# Substitutions in a minibinder against a DUF4325 domain-containing protein

The target is a DUF4325 domain-containing protein from Bacteroidota.

Target sequence: MSQVRINIVDIIGTSNAIIQKFGNQIFEVASSYLNAGSSIVLDFHSISNLTSGFCNASIGQLYTKYPSIASANIVIENIDQSSVWYEKIQDSIVLAQNPEKAVIIDNAILALFD

Starting binder: MTEEEIARKIKEHVRLYEVIKKEYEKSYKEGEKELTEELKEIMNDLRGEARNLFRHGNVENILELIAKIQ

Modelled complex:
């Protein structure tokens, strides 16, 4: 078993982890390593801005598609656990780990926003 | 955070979303491509934040509370 460090800033080419496109880039790189049997570190060094859209598209999507593997094989680094950023990440993970509730929530979002 | 606080936050996100959506539609009609994409990302983030807020409580209870807010 090997551990691979994913430097988010280097993958997305910006300190602004703020859009779904960037989240999907991280998802693709991370999922290829997880499928190959590696554990990963998601390293947030040099990231200046973070949004829920990025978190849901990257970390959330990983937990949705690989629920057992992700929980055992993903480490988050360089985010203060008392920070709003850490909270956003944990919210994405917890929601991804409850797919039945996520469907109910997605229906509520459609009703309220669209 | 209480379900009442969650409901108030989500309702405010819905209100902001409607304001931004009007600016998005205007910028789209005017061909302001960069502004249009920025406004779309704000709209996506407001939905994402509301999604995460629903995690902290019972969805049906929160929806009922939202409906009672004037």
């Amino acid at each position: 078993m090997s551990q691979v460090r994913i430097n988010i800033v280097d993958i997305i080419g910006t300190s602004n982890a703020i859009i779904q496109k960037f989240g999907n880039q991280i998802f693709e790189v991370a999922s290829s390593y997880l499928n190959a049997g590696s554990s990963i570190v998601l390293d947030f060094h040099s990231i200046s801005n973070l949004t829920s859209g990025f978190c849901n598209a990257s970390i959330g999507q990983l937990y949705t598609k690989y629920p057992s593997i992700a929980s055992a094989n993903i480490v988050i680094e360089n985010i203060d656990q008392s920070s709003v950023w850490y909270e956003k990440i944990q919210d994405s993970i917890v929601l991804a780990q409850n797919p039945e509730k996520a469907v109910i929530i997605d229906n509520a979002i459609l009703a309220l926003f669209d | 955070m209480t379900e009442e606080e969650i409901a108030r936050k989500i309702k405010e996100h819905v209100r902001l979303y409607e304001v931004i959506k009007k600016e998005y539609e205007k910028s789209y009609k005017e061909g302001e491509k960069e502004l249009t994409e920025e406004l779309k990302e704000i709209m996506n983030d407001l939905r994402g934040e509301a999604r995460n807020l629903f995690r902290h409580g019972n969805v049906e209870n929160i929806l009922e509370l939202i409906a009672k807010i004037q």

All complexes here are computer models, and the binding outcomes drawn from them are predictions rather than measurements.

## R55L

Arg55, in the binder's second helix, lies against target Asp91, Val94 and Leu95, forms a salt bridge with Asp91, and hydrogen-bonds through its backbone to Lys101. What happens when leucine replaces it?

The mutant is predicted to bind far more tightly than the starting design and becomes the baseline for comparison. Leu55 gives up the salt bridge but keeps the other contacts and also rests against Lys101. A compact hydrophobic side chain probably suits the nonpolar Val94 and Leu95 better than a long, charged one.

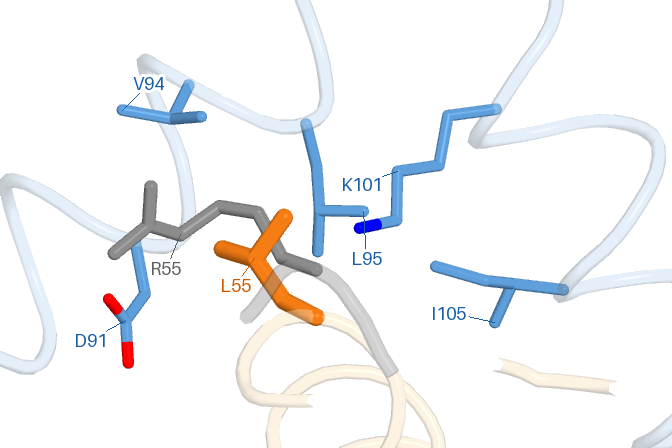
R55L beside target Asp91, Val94, Leu95 and Lys101, with the old side chain gray, the new one orange and target residues blue. Here and below, any dashes link polar atoms that lie close in one sampled model; the text follows the consensus of the predictions, so the two can differ.

## R47K + G48A

In helix 2, binder Arg47 contacts target Ile109 and Phe113 and pairs with Asp114, while Gly48 only grazes target Ser52 and Asn56. How do lysine and alanine compare?

This pair ranks better and joins the baseline. Lys47 preserves arginine's contacts, and Ala48 settles against Ser52. Alanine also favors a helix more than glycine does, which may contribute, though neither substitution is tested alone.

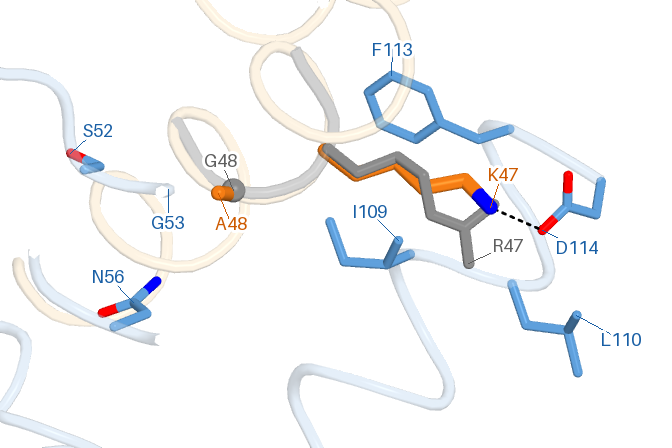
R47K + G48A with target Ser52, Asn56, Ile109, Phe113 and Asp114.

## Y17R + L63E

Binder Tyr17, in helix 1, leans on target Phe113 and hydrogen-bonds to Asp114. Binder Leu63, in helix 3, meets target Ala108 and Leu112. Can these positions take charged residues?

The change is computed to be strongly unfavorable and is dropped. No reliable binding arrangement emerges, so new contacts cannot be read. Both substitutions bring charge to a largely hydrophobic surface, and either could be responsible.

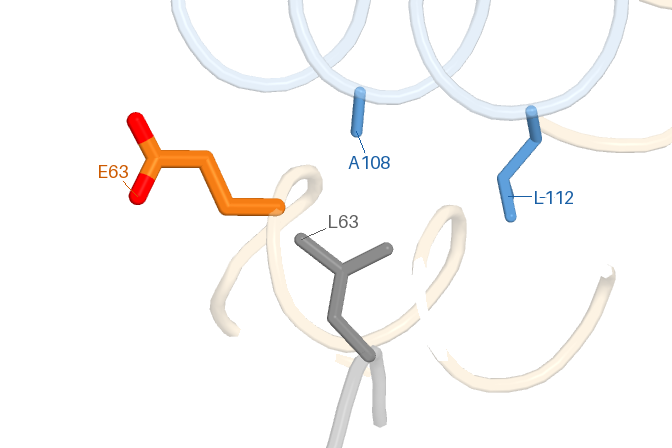
L63E laid onto the earlier design's pose, near target Ala108 and Leu112.

## L46R + N52D

On binder helix 2, Leu46 brushes target Phe113, while Asn52 hydrogen-bonds to target Ser52 and touches Asp91. What does adding charge do here?

Predicted affinity is essentially unchanged, and the baseline stays. Arg46 remains peripheral, and Asp52 keeps asparagine's contacts despite the nearby negative charge of Asp91. Aspartate's similar shape may explain the tolerance.

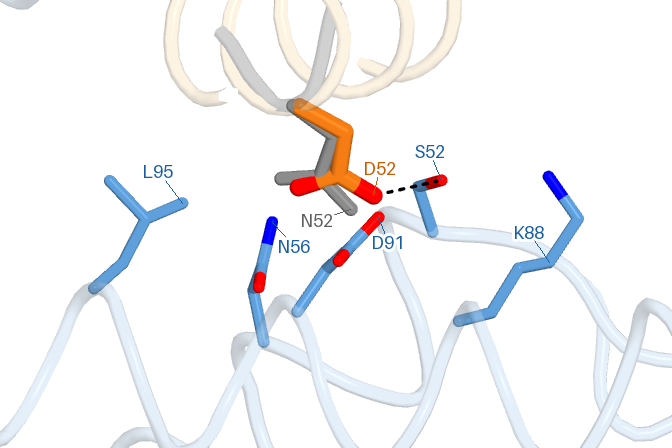
N52D among target Ser52, Asn56, Lys88 and Asp91.

## Y17V

Can valine stand in for binder Tyr17, which contacts target Phe113 and hydrogen-bonds to Asp114?

This mutant is expected to be a much weaker binder and is discarded. Its placement on the target is uncertain. Valine has neither tyrosine's reach nor its hydroxyl group, so hydrophobic character alone appears insufficient here.

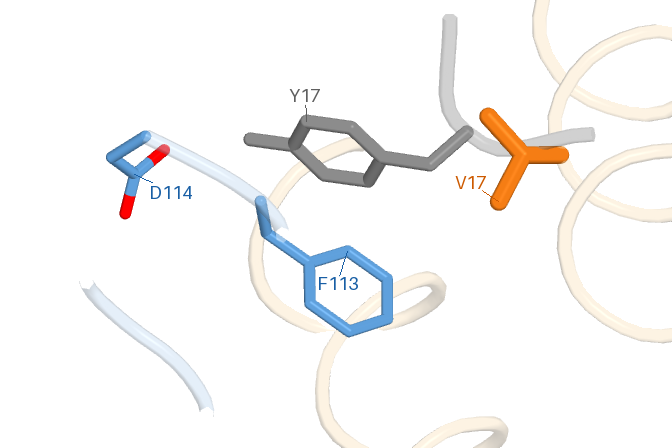
Y17V superimposed on the earlier design's pose, beside target Phe113 and Asp114.

## Y28K

Binder Tyr28, in helix 1, makes no consistent contact with the target. Does lysine there make a difference?

The mutant ranks about level with the baseline and is not adopted. Lys28 also stays clear of the target, which probably explains why so different a side chain matters so little.

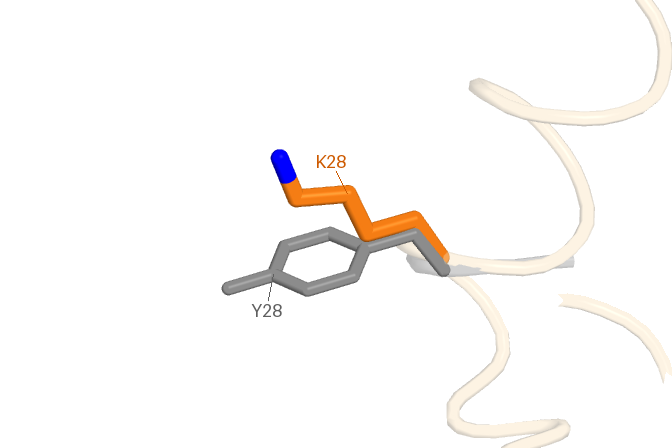
Y28K, with no target residue close enough to be drawn.

## E18K + V59I

Binder Glu18, in helix 1, has no lasting target contact, and Val59, in helix 3, touches target Ile104. What follows from a charge reversal and an extra carbon?

Binding is predicted to stay much the same, so neither is kept. Lys18 skims target Leu112, and Ile59 reaches Lys101 and Ile105 as well as Ile104. Binder Leu55, however, loses its backbone hydrogen bond to Lys101, so gains and losses may cancel.

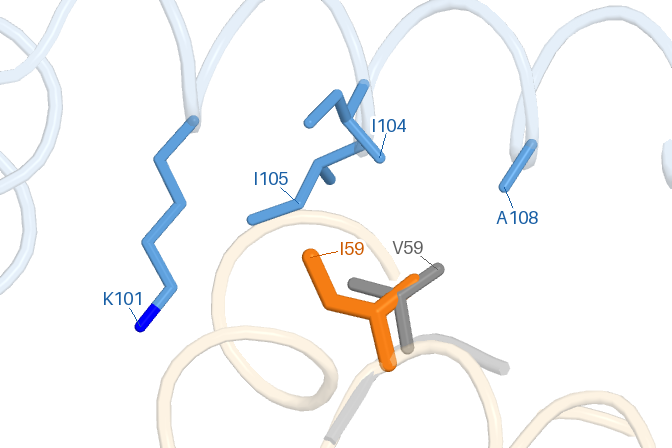
V59I with target Lys101, Ile104 and Ile105.

## E41T + E49V

In helix 2, binder Glu41 touches target Ile19 and hydrogen-bonds to the backbone of Gln20. Binder Glu49 hydrogen-bonds to target Ser52 and forms a salt bridge with Lys88. How do shorter, neutral residues fare?

Together they are expected to reduce affinity sharply, and the baseline stands. The model finds no dependable pose. Valine cannot reproduce Glu49's polar interactions, and both newcomers are beta-branched, which can destabilize a helix. The share of each is unknown.

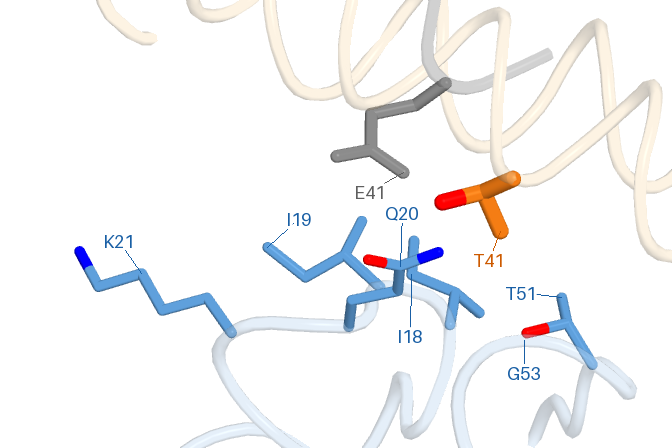
E41T near target Ile19, Gln20 and Lys21.

## L46F + L55F

Binder Leu46 sits at the fringe of target Phe113, whereas Leu55 nestles against target Asp91, Val94, Leu95 and Lys101. What if both become phenylalanine?

The mutant ranks worse, so both leucines remain. Phe46 is still marginal, while Phe55 leaves Asp91 and picks up Asn98 and Ile105. Nearby, binder Arg51 loses contact with target Ile109. The larger ring at 55 may shift the helix, although an effect of Phe46 cannot be excluded.

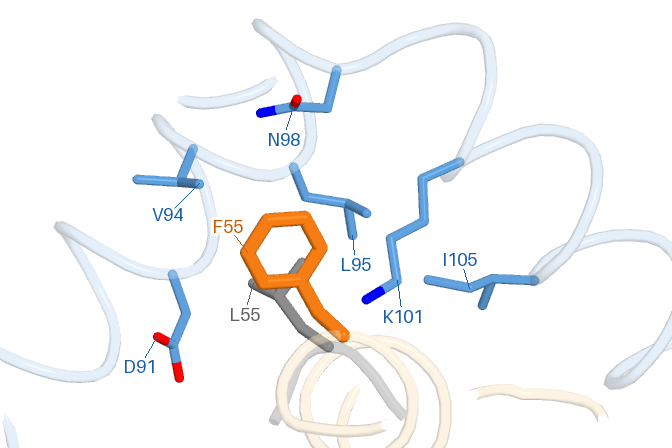
L55F among target Val94, Leu95, Asn98, Lys101 and Ile105.

## Y17H + E41D

Binder Tyr17 engages target Phe113 and Asp114, and Glu41 engages target Ile19 and Gln20. How do a smaller ring and a shorter acid perform?

Much weaker binding is predicted, with no trustworthy pose, and the pair is set aside. Given Y17V, losing tyrosine is a plausible cause, since histidine may not span the distance to Asp114. This mutant alone cannot separate the two substitutions.

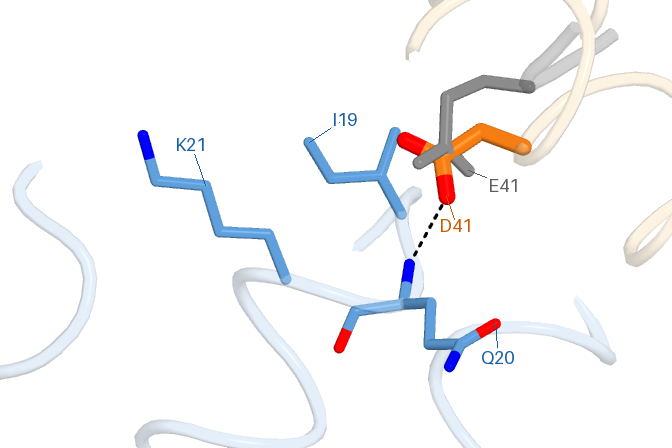
E41D beside target Ile19, Gln20 and Lys21.

## A50H

Binder Ala50, in helix 2, presents its methyl group to target Phe113. What does histidine do in its place?

The substitution is computed to be highly unfavorable, and alanine stays. His50 touches both Ile109 and Phe113, but binder Asp45 loses its hold on target Thr51 and Gly53. The bulky ring probably wedges the surfaces apart, gaining a local contact at the expense of more distant ones.

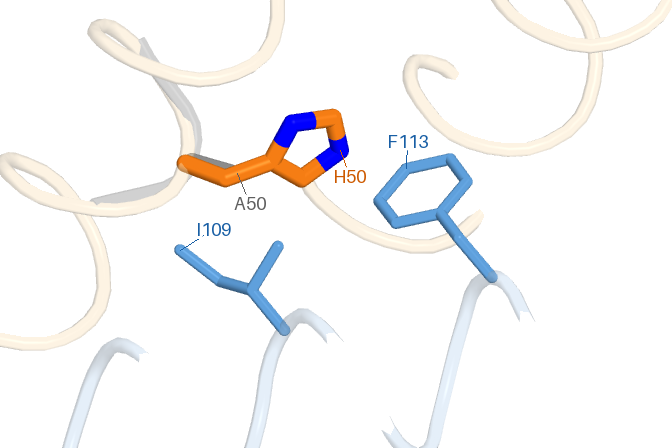
A50H against target Ile109 and Phe113.

## K47M + G57D

Binder Lys47 lies along target Ile109 and Phe113 and pairs with Asp114. Gly57, in the loop after helix 2, lightly touches target Lys101. What comes of methionine and aspartate here?

The mutant ranks far worse and is not carried forward. Without a well-defined pose, contacts offer no explanation. The missing positive charge might matter, or the loop might need a backbone shape that glycine adopts most easily.

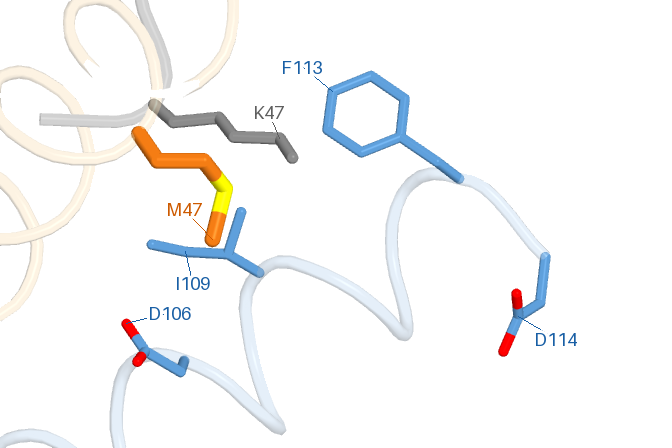
K47M with target Ile109, Phe113 and Asp114.

## D45N + K47M

Binder Asp45, in helix 2, hydrogen-bonds to target Thr51 and the backbone of Gly53. What if it becomes asparagine while Lys47, the partner of target Asp114, again becomes methionine?

Little change in affinity is expected, and the baseline is retained. Asn45 keeps those hydrogen bonds, and Met47 still covers Ile109 and Phe113 without the salt bridge. That bridge therefore seems dispensable, making G57D the likelier problem in the previous mutant.

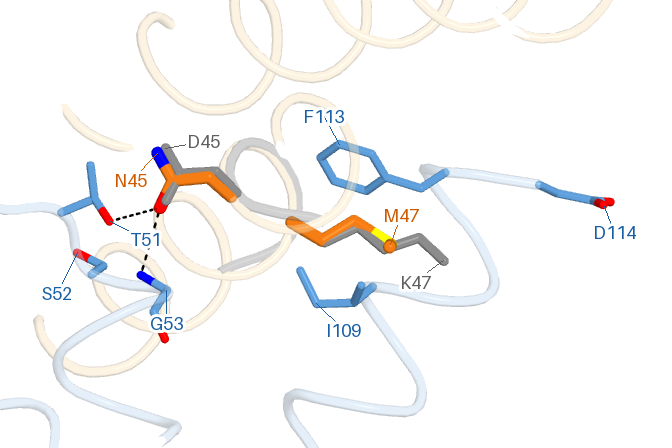
D45N + K47M with target Thr51, Gly53, Ile109, Phe113 and Asp114.

## A50S + F54D

Binder Ala50 meets target Phe113, and Phe54, a helical turn away, sits among target Ile105, Ala108, Ile109 and Leu112. Can polar residues serve here?

The mutant is predicted to bind far more weakly and is rejected. It takes a different pose, in which neither Ser50 nor Asp54 holds a stable contact. Burying aspartate in a hydrophobic patch would be costly and is the likely cause, though serine may contribute.

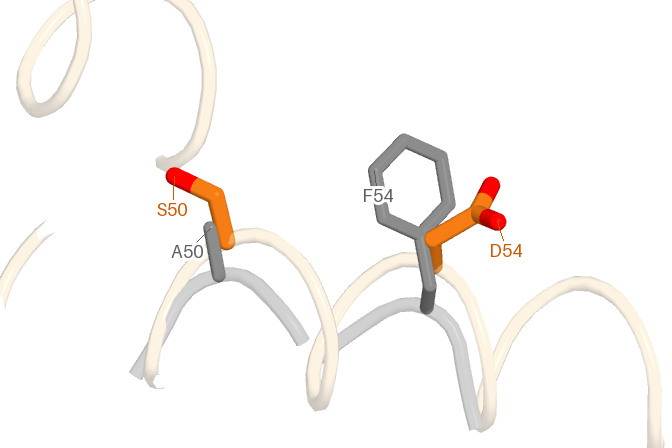
A50S + F54D with the old binder laid onto the new pose and no target residue near enough to draw.

## E41D + R51K

Binder Glu41 contacts target Ile19 and the Gln20 backbone. Arg51, also in helix 2, stretches across target Leu95, Ile105 and Ile109 and pairs with Asp106. What do smaller residues of the same charge bring?

They are expected to enhance affinity greatly, and both enter the baseline. Lys51 retains arginine's contacts, while Asp41 keeps Ile19 but releases Gln20. Binder Asp45 now touches Ile19 and hydrogen-bonds to its backbone instead of Gly53's. The helix may seat more comfortably, but neither substitution can take sole credit. The result also points toward Y17H as the liability in Y17H + E41D.

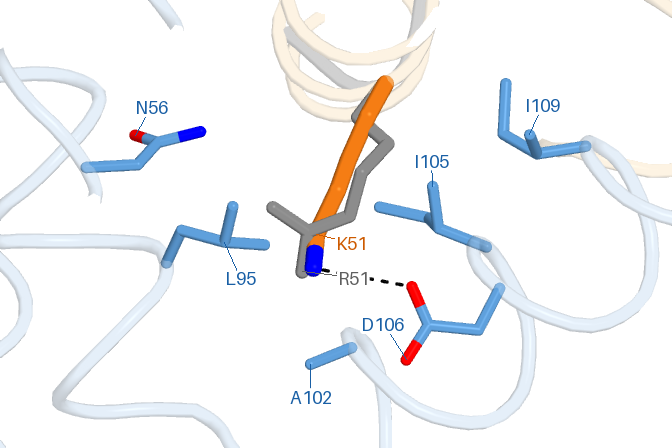
R51K among target Leu95, Ile105, Asp106 and Ile109.

## D45T + L63I

Binder Asp45 now touches and hydrogen-bonds to target Ile19 and Thr51, while Leu63 rests on target Ala108 and Leu112. How do beta-branched replacements compare?

This mutant is expected to be a weaker binder, so the baseline holds. Thr45 touches only Thr51 and forms neither hydrogen bond, and Ile63 loses Leu112. Either loss could account for the decline.

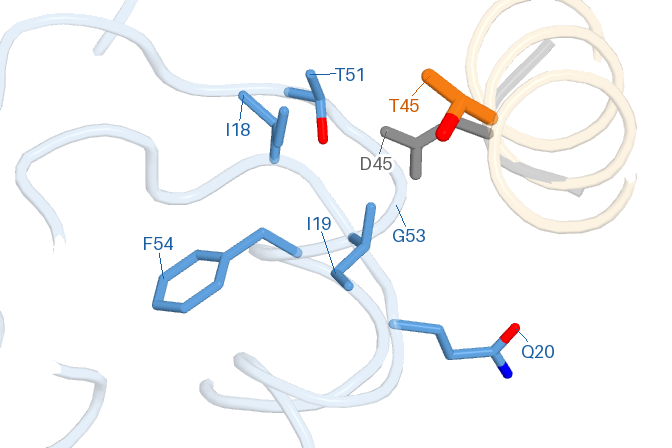
D45T near target Ile19, Thr51 and Gly53.

## V14L + L63W

Binder Val14, in helix 1, touches target Phe113, and Leu63 contacts target Ala108 and Leu112. What happens when both grow?

The pair is computed to be unfavorable and is left out. Leu14 still meets Phe113, but Trp63 finds no regular target contact, and binder Leu55 loses its hydrogen bond to target Lys101. Tryptophan may be too large for leucine's place, though its effect is not isolated.

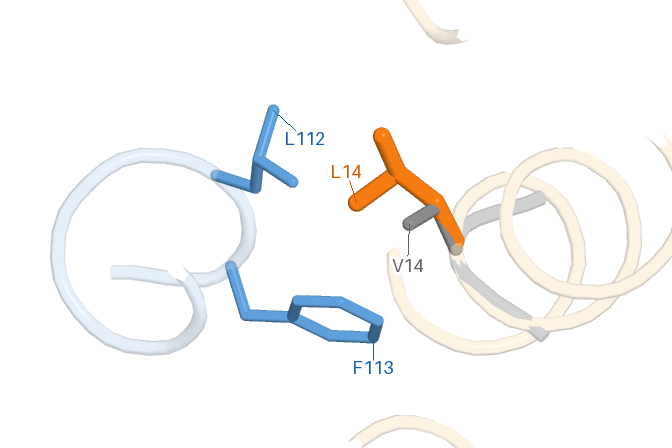
V14L beside target Leu112 and Phe113.

## E41D + R47K + G48A + R51K + R55L

The best design overall carries these five substitutions, all in helix 2. It is predicted to bind far more tightly than the starting binder, and its interface is modeled with confidence.

Final binder: MTEEEIARKIKEHVRLYEVIKKEYEKSYKEGEKELTEELKDIMNDLKAEAKNLFLHGNVENILELIAKIQ

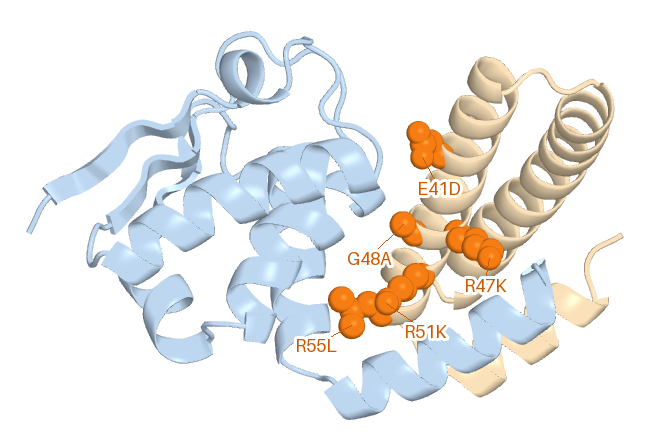
The final complex, with the target pale blue, the binder pale orange and side chains that differ from the start as orange spheres.

The predictions favor well-fitted nonpolar cover for the target's helical surface from Ile104 to Phe113. Binder Phe54 lies at its center, supported by Leu63, a small Ala50 and Tyr17, which both contacts Phe113 and hydrogen-bonds to Asp114. Against target Val94 and Leu95, leucine is the best residue tried at binder position 55. Position 47 appears to need a long side chain more than a charge, while Lys51 combines nonpolar contact with a salt bridge to target Asp106.

Toward the target's loops, the favored binder residues are polar: Asp41 beside Ile19, a hydrogen-bonding Asp45 at Ile19 and Thr51, and Glu49 reaching Ser52 and the helical Lys88. Asparagine at 45 is tolerated in an earlier baseline.

The predictions most directly discourage shrinking binder Tyr17 to valine or enlarging Ala50 to histidine. Paired substitutions also argue, less certainly, against charge at 54 or 63, large rings at 55 or 63, beta-branched residues at 41, 45 or 49, and aspartate in place of the loop's Gly57.